A binder for this site on 5-hydroxyisourate hydrolase faces a mixed surface. Leucines and prolines on the target's strands lie among histidines, threonines and an arginine, with loops adding an aspartate and a tyrosine. The problem is to cover the nonpolar groups without stranding their polar neighbours. Every structure and every verdict on binding here comes from computation, not experiment.

Target sequence: MSGATTSGATTSHLTTHVLDTATGTPAVGVEVVLERVGTPTPVATGTTDADGRVTRLGPDVLEPGTYLLRFATGAWYAASDTPTIFPEVCVTLTLDDPARHYHVPLLLSPFAYSTYRGS

Starting nanobody: QVQLQESGGGLVQAGGSLRLSCTTSGFISDEDLLSWFRQAPGEEREFVGAILSVIGFIDYADSVKGRFTISRDNAKNTFYLQMNSLKTEDTAVYYCARYSLSYDANGNQVWGQGTQVTVSS

In silico complex, binder last:
């Protein structure tokens, strides 16, 4: 199960992390939106910090359900005039365990990405 | 705090091979992105390659693809850059780096101090 260290009130149920694999450095300033499927209003929004992380993206406990985690990758690459095939990366997730922390990193380059459930 | 140290650099003739080592002061997690970079005189540091074992991620710069290979030995807290078919343009100081992707880790990338590789014609 998750290796969360006494992560208290400062860490949301879902967190993410974006790494620019072309440079090996954190992807700073990526806009991220968390939505629940079937709900027009986003659950939360955030922006990756200097370490490429969003440590507060929504509440401490999410209602069980299916969520969309959306990364504004096109806008991020446009700021450096970098072509990409990803105007957005959107990851559909089942988040159904209130006792489990969900960390979902994104390894991002202009023409490829990887994502997974981290610890 | 993790510390990294490169070794194995040196002088080699074009077409030759070298293996660089990066020894870490602590355990290497499968969620650590393990990377090599290089910097030639007067140039910016450039990406060489990286691996992330937890998902089988492997990436190399186009300029080294097919010639360089990253591997790791967890028992020795060490990862490697095997460099084959070396060219004079591979001459640079090579740096290893490690980045933890776990949710509770400090996000700072940790760098080694570098090792010189010189490829002579």
């Amino acid at each position: 199960m998750s290796g969360a260290t006494t992560s208290g009130a400062t860490t949301s149920h879902l967190t993410t992390h974006v790494l620019d694999t072309a440079t090996g450095t954190p992807a700073v300033g990526v806009e991220v939106v968390l939505e629940r499927v079937g709900t027009p209003t986003p659950v939360a929004t955030g922006t990756t910090d200097a370490d490429g992380r969003v440590t507060r993206l929504g509440p401490d406990v999410l209602e069980p359900g299916t969520y969309l985690l959306r990364f504004a990758t096109g806008a991020w690459y446009a700021a450096s005039d970098t072509p990409t095939i990803f105007p957005e990366v959107c990851v559909t997730l089942t988040l159904d365990d209130p006792a489990r922390h969900y960390h979902v990193p994104l390894l991002l380059s202009p023409f490829a990405y990887s994502t997974y459930r981290g610890s | 705090q993790v510390q990294l140290q490169e070794s194995g650099g040196g002088l080699v003739q074009a077409g030759g091979s070298l293996r660089l080592s990066c020894t870490t002061s602590g355990f290497i997690s499968d969620e650590d992105l393990l990377s090599w970079f290089r910097q030639a005189p007067g140039e910016e540091r450039e990406f060489v390659g990286a691996i992330l074992s937890v998902i089988g991620f492997i990436d190399y710069a186009d300029s080294v693809k097919g010639r360089f290979t990253i591997s790791r030995d967890n028992a020795k807290n060490t990862f490697y850059l095997q460099m084959n078919s070396l060219k004079t343009e591979d001459t640079a100081v090579y740096y290893c780096a490690r980045y933890s992707l776990s949710y509770d880790a400090n996000g700072n990338q940790v760098w080694g101090q570098g090792t010189q590789v010189t490829v002579s014609s």

Numbering is sequential along each chain, not by antibody convention. Initially, the binder's CDR1 meets target L19 and S119, CDR2 covers target T21, L107 and Y116, and CDR3 runs past target H17, R53 and H103. Each variant is made from, and compared with, the best design so far, called the parent sequence.

The first variant pairs S102R with D104G in CDR3. S102 hydrogen-bonds through its backbone to target R53, which D104 only grazes. Predicted binding is about the same, and the parent sequence stays. R102 keeps the backbone bond, which needs no particular side chain, although binder Y103 loses its own bond to R53.

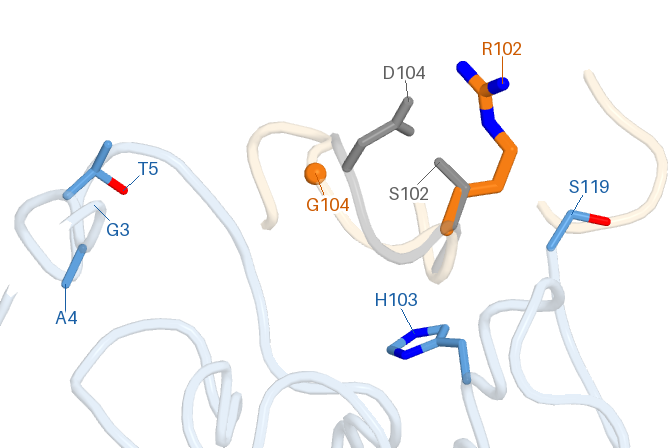
S102R and D104G, with old side chains in gray, new ones in orange, and target G3, A4, T5, H103 and S119 in blue. Only one of the repeated predictions is pictured each time, with dashes for its possible hydrogen bonds; the text goes by what most predictions agree on, which may be fewer bonds.

Next, S102R is combined with L33Y in CDR1, where the leucine rests against target L19. The pair is predicted to improve binding, and both changes are kept. Y33 reaches target T21 as well as L19, while R102 makes the same bond as the serine. The ring's broader coverage is the likelier cause, though L33Y is not tested alone.

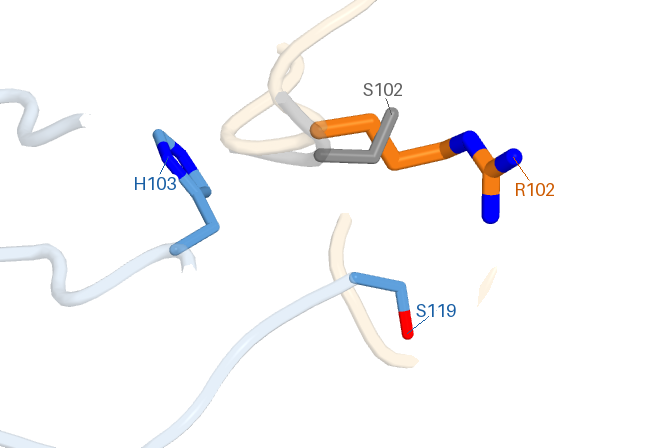
S102R beside target H103 and S119.

R102K exchanges one positive side chain for another at a position held to target R53 by its backbone. The prediction hardly moves, so arginine stays. Lysine retains the bond and adds contact with target S119, apparently to little effect.

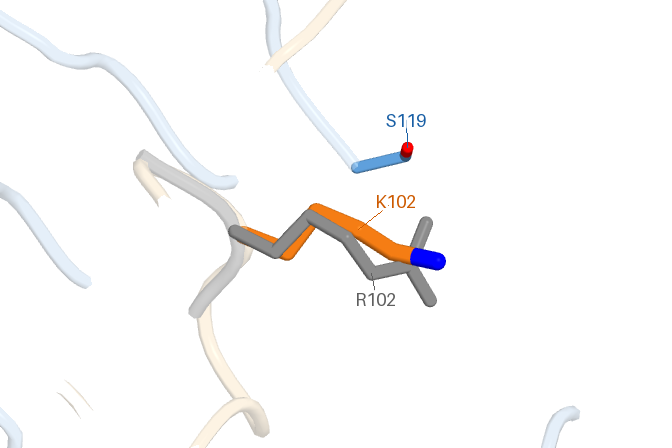
R102K beside target S119.

E31A and Y99F come together. In CDR1, E31 hydrogen-bonds to target S119. In CDR3, Y99 lies against target H17, L19 and P26 and bonds to H17 and the D51 backbone. This variant is predicted to impair binding severely and is dropped. It has no reliable bound position from which to read contacts. Both changes remove hydrogen-bonding groups, and either could be responsible.

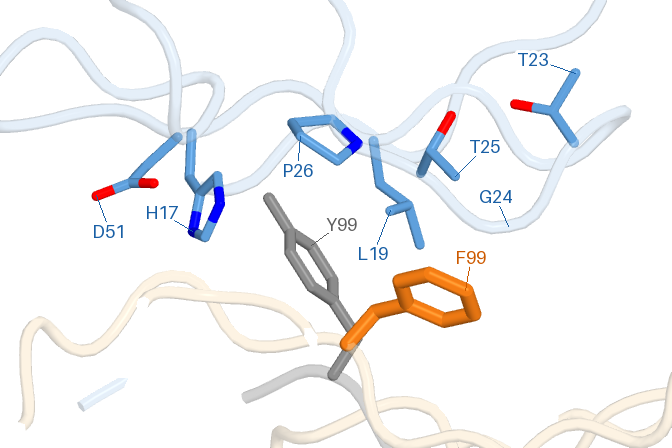
Y99F overlaid on the parent's pose, among target H17, L19, P26 and D51.

Y33F takes the hydroxyl off the ring that covers target L19 and T21. Modelled binding is essentially unchanged, and Y33 remains. Phenylalanine holds both contacts and also meets target G24, suggesting that the ring matters more than its hydroxyl.

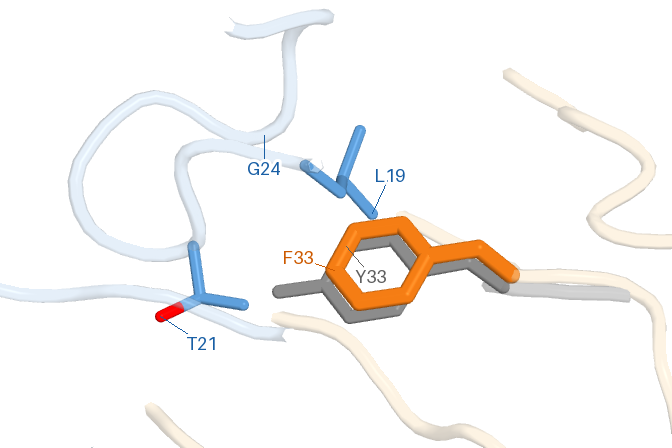
Y33F with target L19, T21 and G24.

L101V shortens a CDR3 residue that leans on target H17 and bonds through its backbone to target H103. The change is predicted to impair binding greatly and is discarded. Valine keeps both interactions, so the contacts do not explain the loss. Branching next to the backbone may fit this stretch of loop poorly.

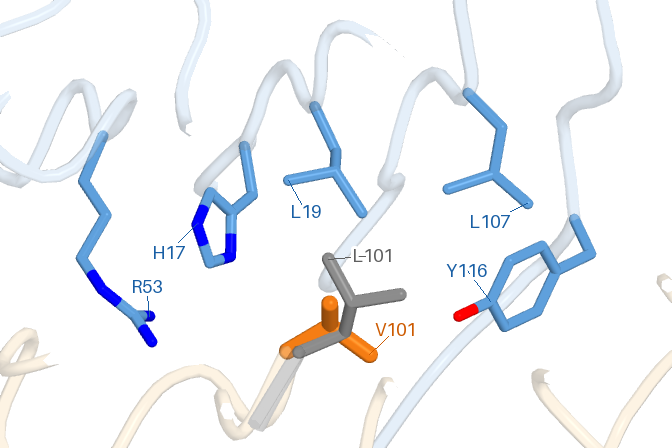
L101V among target H17, L19, R53, L107 and Y116.

In CDR2, F57R puts arginine in place of a ring lying against target T21 and L107. This is predicted to improve binding, and R57 joins the parent sequence. It still touches T21 and now hydrogen-bonds to target T21 and S114. Arginine probably suits this spot because its tip can donate bonds to hydroxyl-bearing residues, which phenylalanine cannot do.

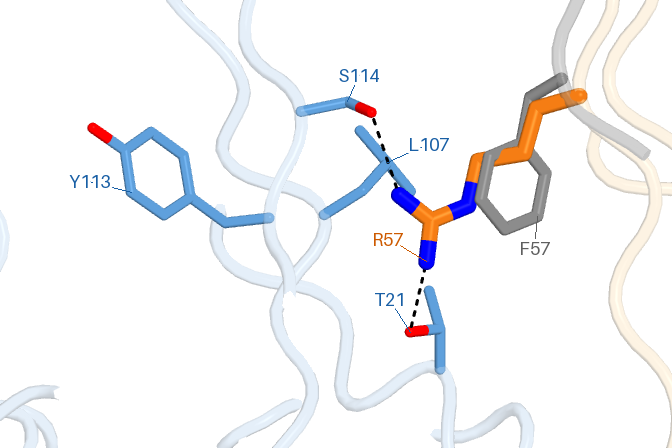
F57R with target T21, L107, Y113 and S114.

N108K places a positive charge where the CDR3 asparagine brushes target D51. With no appreciable difference in predicted binding, it is not adopted. Lysine finds no lasting partner despite the nearby acid. Elsewhere, binder D59 gains contact with target T21, and binder Q109 loses its bond to the target G24 backbone.

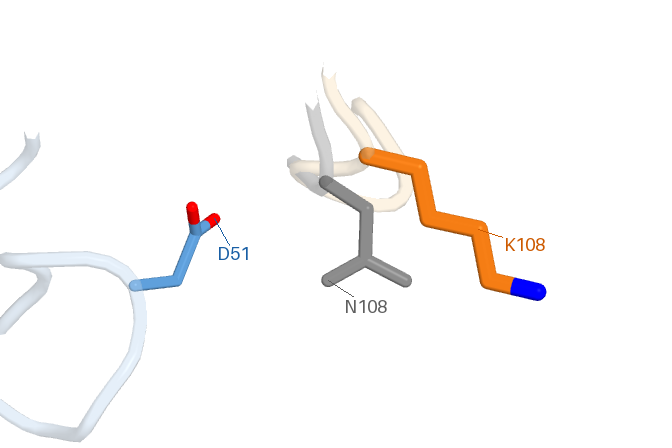
N108K near target D51.

R102D reverses the charge of a residue whose backbone bonds to target R53. Aspartate is predicted to impair binding, so R102 stays. The backbone bond survives, leaving the result unexplained by contacts. Evidently, a target arginine close by is not enough to make an acid favorable.

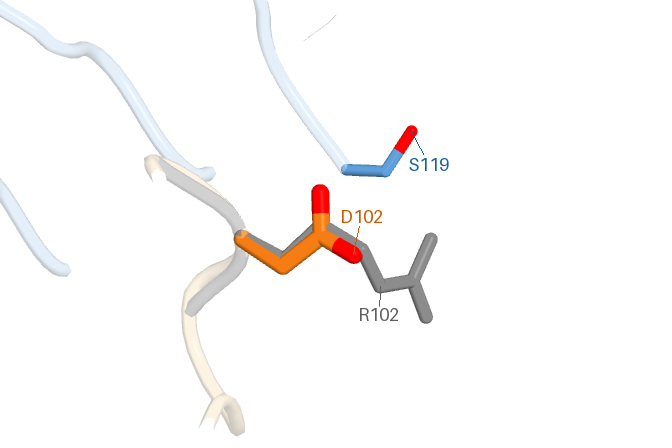
R102D beside target S119.

Two aromatic residues enter with I55W and R102Y. I55 in CDR2 sits against target Y116, and R102 has its backbone bond to target R53. Together they are predicted to impair binding sharply, and neither is kept. Both contacts persist and Y102 reaches target S119, but binder F47 loses target T23 and G24, and binder L52 loses target L107. Added bulk at either position may shift how the nanobody sits.

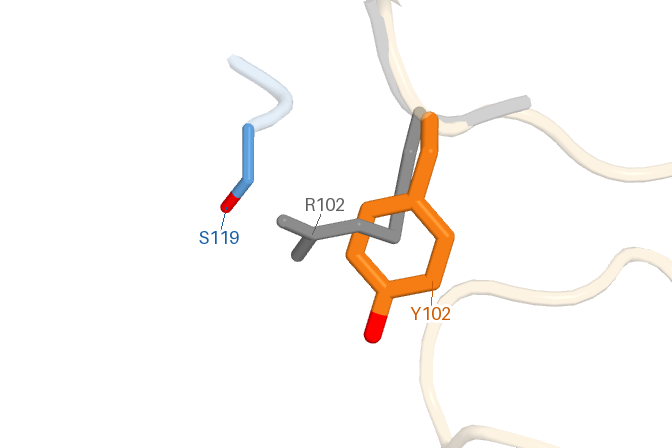
R102Y beside target S119.

L101I rearranges the branching of a leucine that now touches target H17 and L19 and bonds to target H103. The isomer is predicted to impair binding and is set aside. It keeps H17 and the backbone bond but trades L19 for target P105. Taken with valine, this suggests that leucine's shape matters beyond its hydrophobicity.

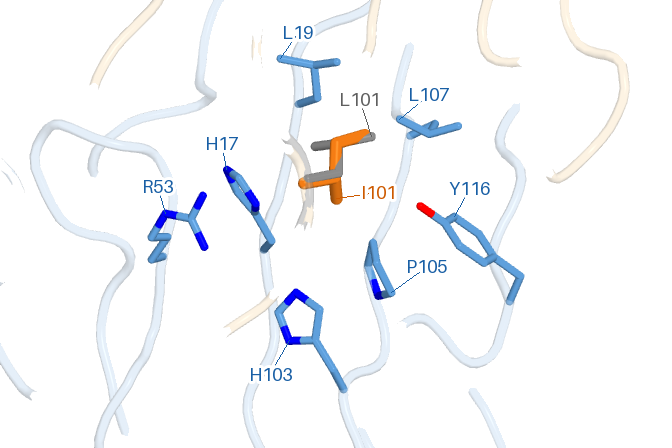
L101I among target H17, L19, H103 and P105.

D59E lengthens a CDR2 acid that only skims target T21. The extra methylene is predicted to impair binding, and D59 remains. Glutamate settles against T21, while binder R57 loses its close packing there. The new contact may displace a more useful one.

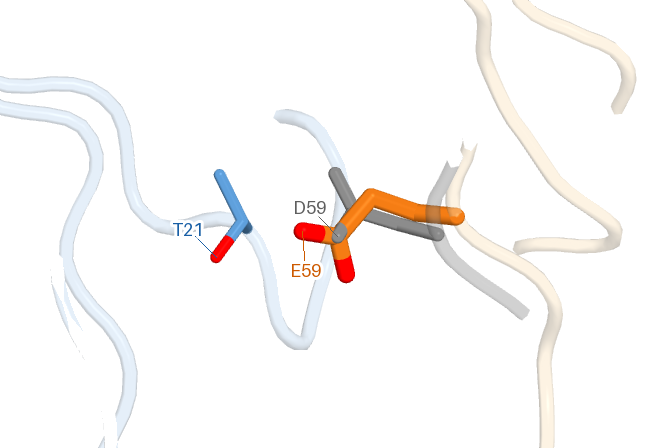
D59E next to target T21.

Y99I replaces a tyrosine that hydrogen-bonds to target H17 and D51 and also covers target L19 and P26. The change is predicted to improve binding and is carried forward. Isoleucine retains only the L19 and P26 contacts. A compact aliphatic group may fit that nonpolar pair better, and the tyrosine's bonds may scarcely have repaid the cost of shedding water. This casts suspicion on E31A in the earlier pairing with Y99F, without settling the matter.

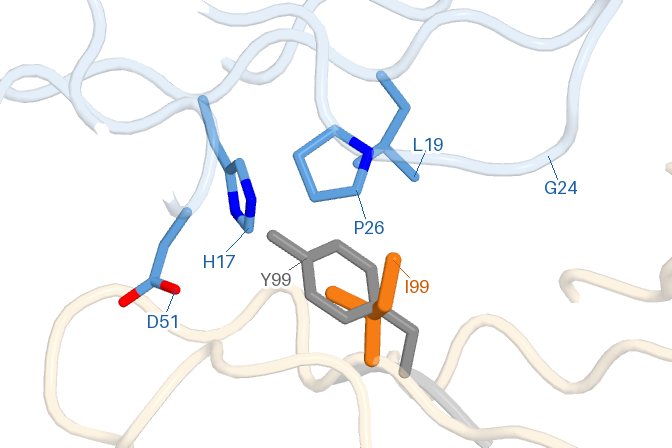
Y99I among target H17, L19, G24, P26 and D51.

L52W enlarges a CDR2 residue nestled against target L107 and Y116. Tryptophan is predicted to impair binding strongly, so leucine stays. It touches the same residues, and binder Y33 gains contact with L107, so the contacts offer no clear cause. The indole may simply be too large to sit comfortably.

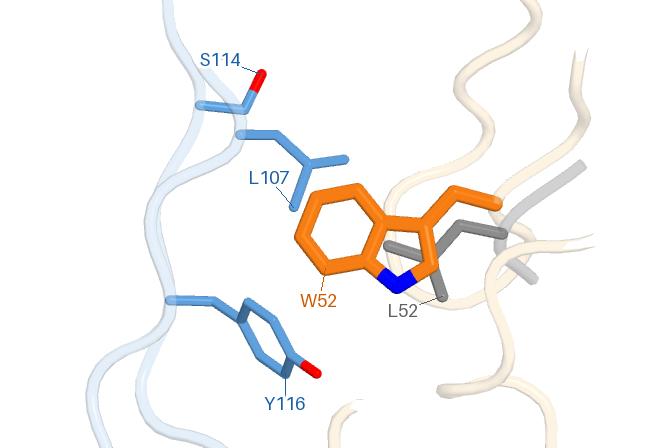
L52W with target L107, S114 and Y116.

R102Y is now paired with N108R, altering the residue bonded by its backbone to target R53 and the one at the fringe of target D51. The combination is predicted to impair binding heavily and is dropped. No dependable arrangement of the complex emerges. Both variants containing Y102 fare badly, but each carries another change, so tyrosine is only a suspect.

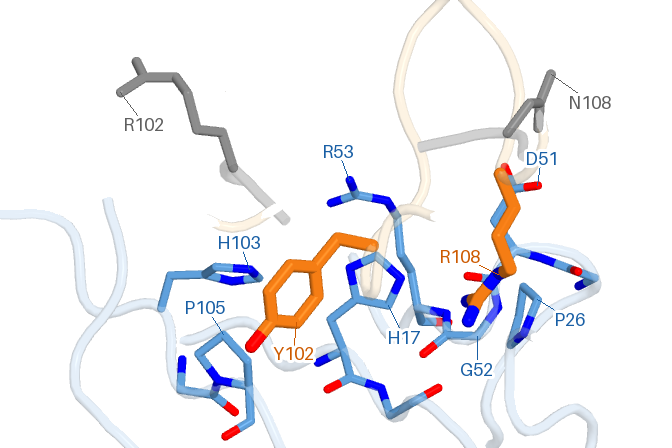
N108R and R102Y overlaid on the parent's pose, with target residues including H17, D51, R53 and H103.

L52G removes the side chain that meets target L107 and Y116. Its companion, Y103L, replaces a CDR3 residue that lies against target H101, H103 and S119 and shares a backbone bond with S119. These changes are predicted to impair binding drastically and are discarded. The nanobody's placement becomes uncertain. Lost packing at either site, or a loop loosened by glycine, could account for that.

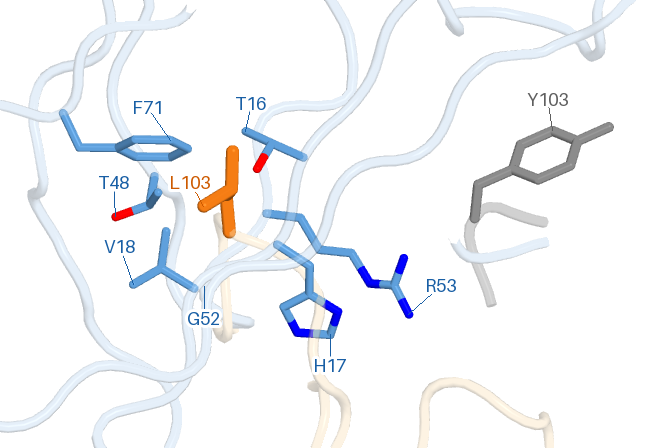
Y103L overlaid on the parent's pose, with target residues including T16, H17, V18 and R53.

A105E and N108K add opposite charges to CDR3, where A105 and N108 make only glancing contact with target R53 and D51, respectively. The variant is predicted to improve binding and becomes the parent sequence. E105 bonds through its backbone to R53, while K108 stays marginal to D51. Since N108K alone made little difference in an earlier parent, A105E or the combination probably matters, perhaps by steadying the loop beside the target's arginine.

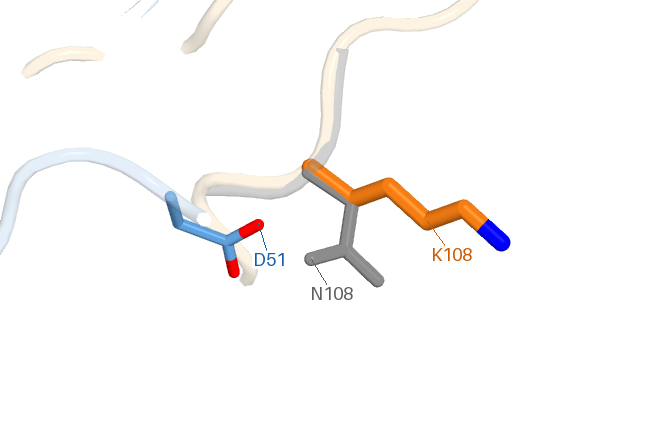
N108K near target D51.

Y33S trims the ring covering target L19, T21 and G24, while S100H enlarges a CDR3 residue whose backbone bonds to target R53. The two are predicted to impair binding and are not retained. H100 keeps the bond, but S33 hardly reaches L19. Binder L52 also loses target L107 and Y116, and binder R57 its bond to T21. Losing the ring is a plausible cause, although the histidine may contribute.

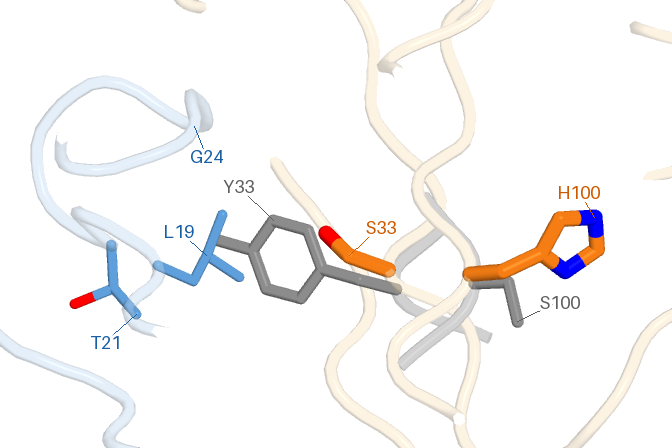
Y33S and S100H with target L19, T21 and G24.

R57F and K108R follow. R57 bonds to target T21 and S114 and touches target L107, whereas K108 just brushes target D51. This pair is predicted to impair binding severely, and the parent sequence stands. F57 now meets target T66, and R108 forms a salt bridge with target E35 near the like-charged target R70. These partners lie outside the original site, suggesting that the nanobody has moved, so the salt bridge is no evidence of a better fit.

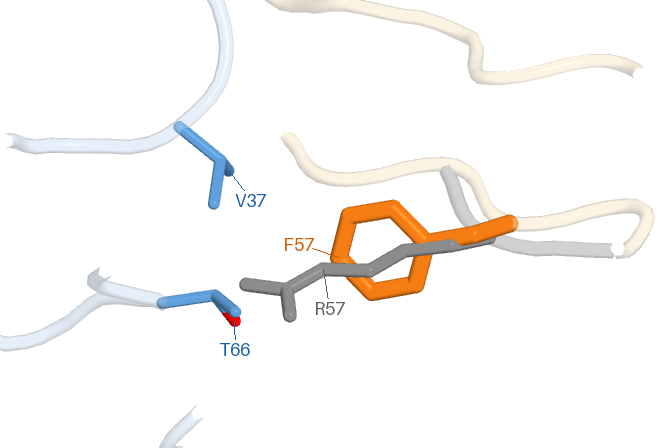
R57F near target V37 and T66, with the parent binder overlaid on the variant's pose.

The best design carries L33Y, F57R, Y99I, S102R, A105E and N108K. Together these are predicted to improve binding greatly over the start, and the interface is modelled with confidence.

Final sequence: QVQLQESGGGLVQAGGSLRLSCTTSGFISDEDYLSWFRQAPGEEREFVGAILSVIGRIDYADSVKGRFTISRDNAKNTFYLQMNSLKTEDTAVYYCARISLRYDENGKQVWGQGTQVTVSS

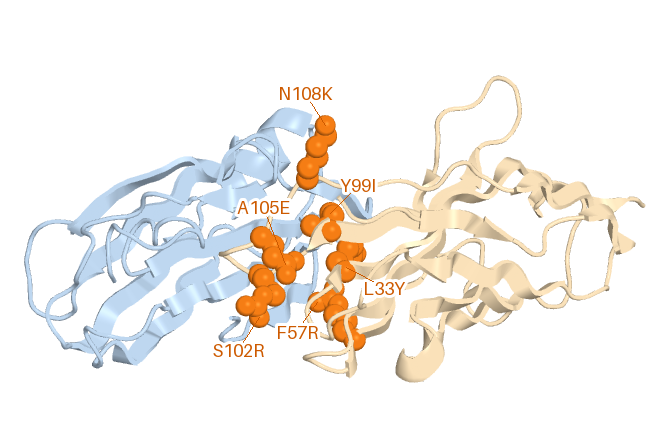
The final complex, with the target pale blue, the binder pale orange and side chains that differ from the start as orange spheres.

The predictions favor a binder that covers target L19, P26, L107 and Y116 with side chains of well-matched shape. That means an aromatic ring at binder position 33, isoleucine at 99, and leucine at 52 and 101, with I55 retained. Beside this patch, they favor arginine at 57 to bond with target T21 and S114, and the shorter aspartate at 59.

CDR3 holds target R53 through the backbone at positions 100, 102, 103 and 105. Arginine and lysine serve about equally at 102, and glutamate at 105 is favored together with lysine at 108. Binder E31 and Y103, which engage target S119, are best retained, though neither is tested alone.

The predictions disfavor valine or isoleucine at 101, tryptophan at 52, aspartate at 102 and glutamate at 59. Tryptophan at 55, tyrosine at 102, arginine at 108, serine at 33 and glycine at 52 also warrant caution, on the weaker evidence of paired changes.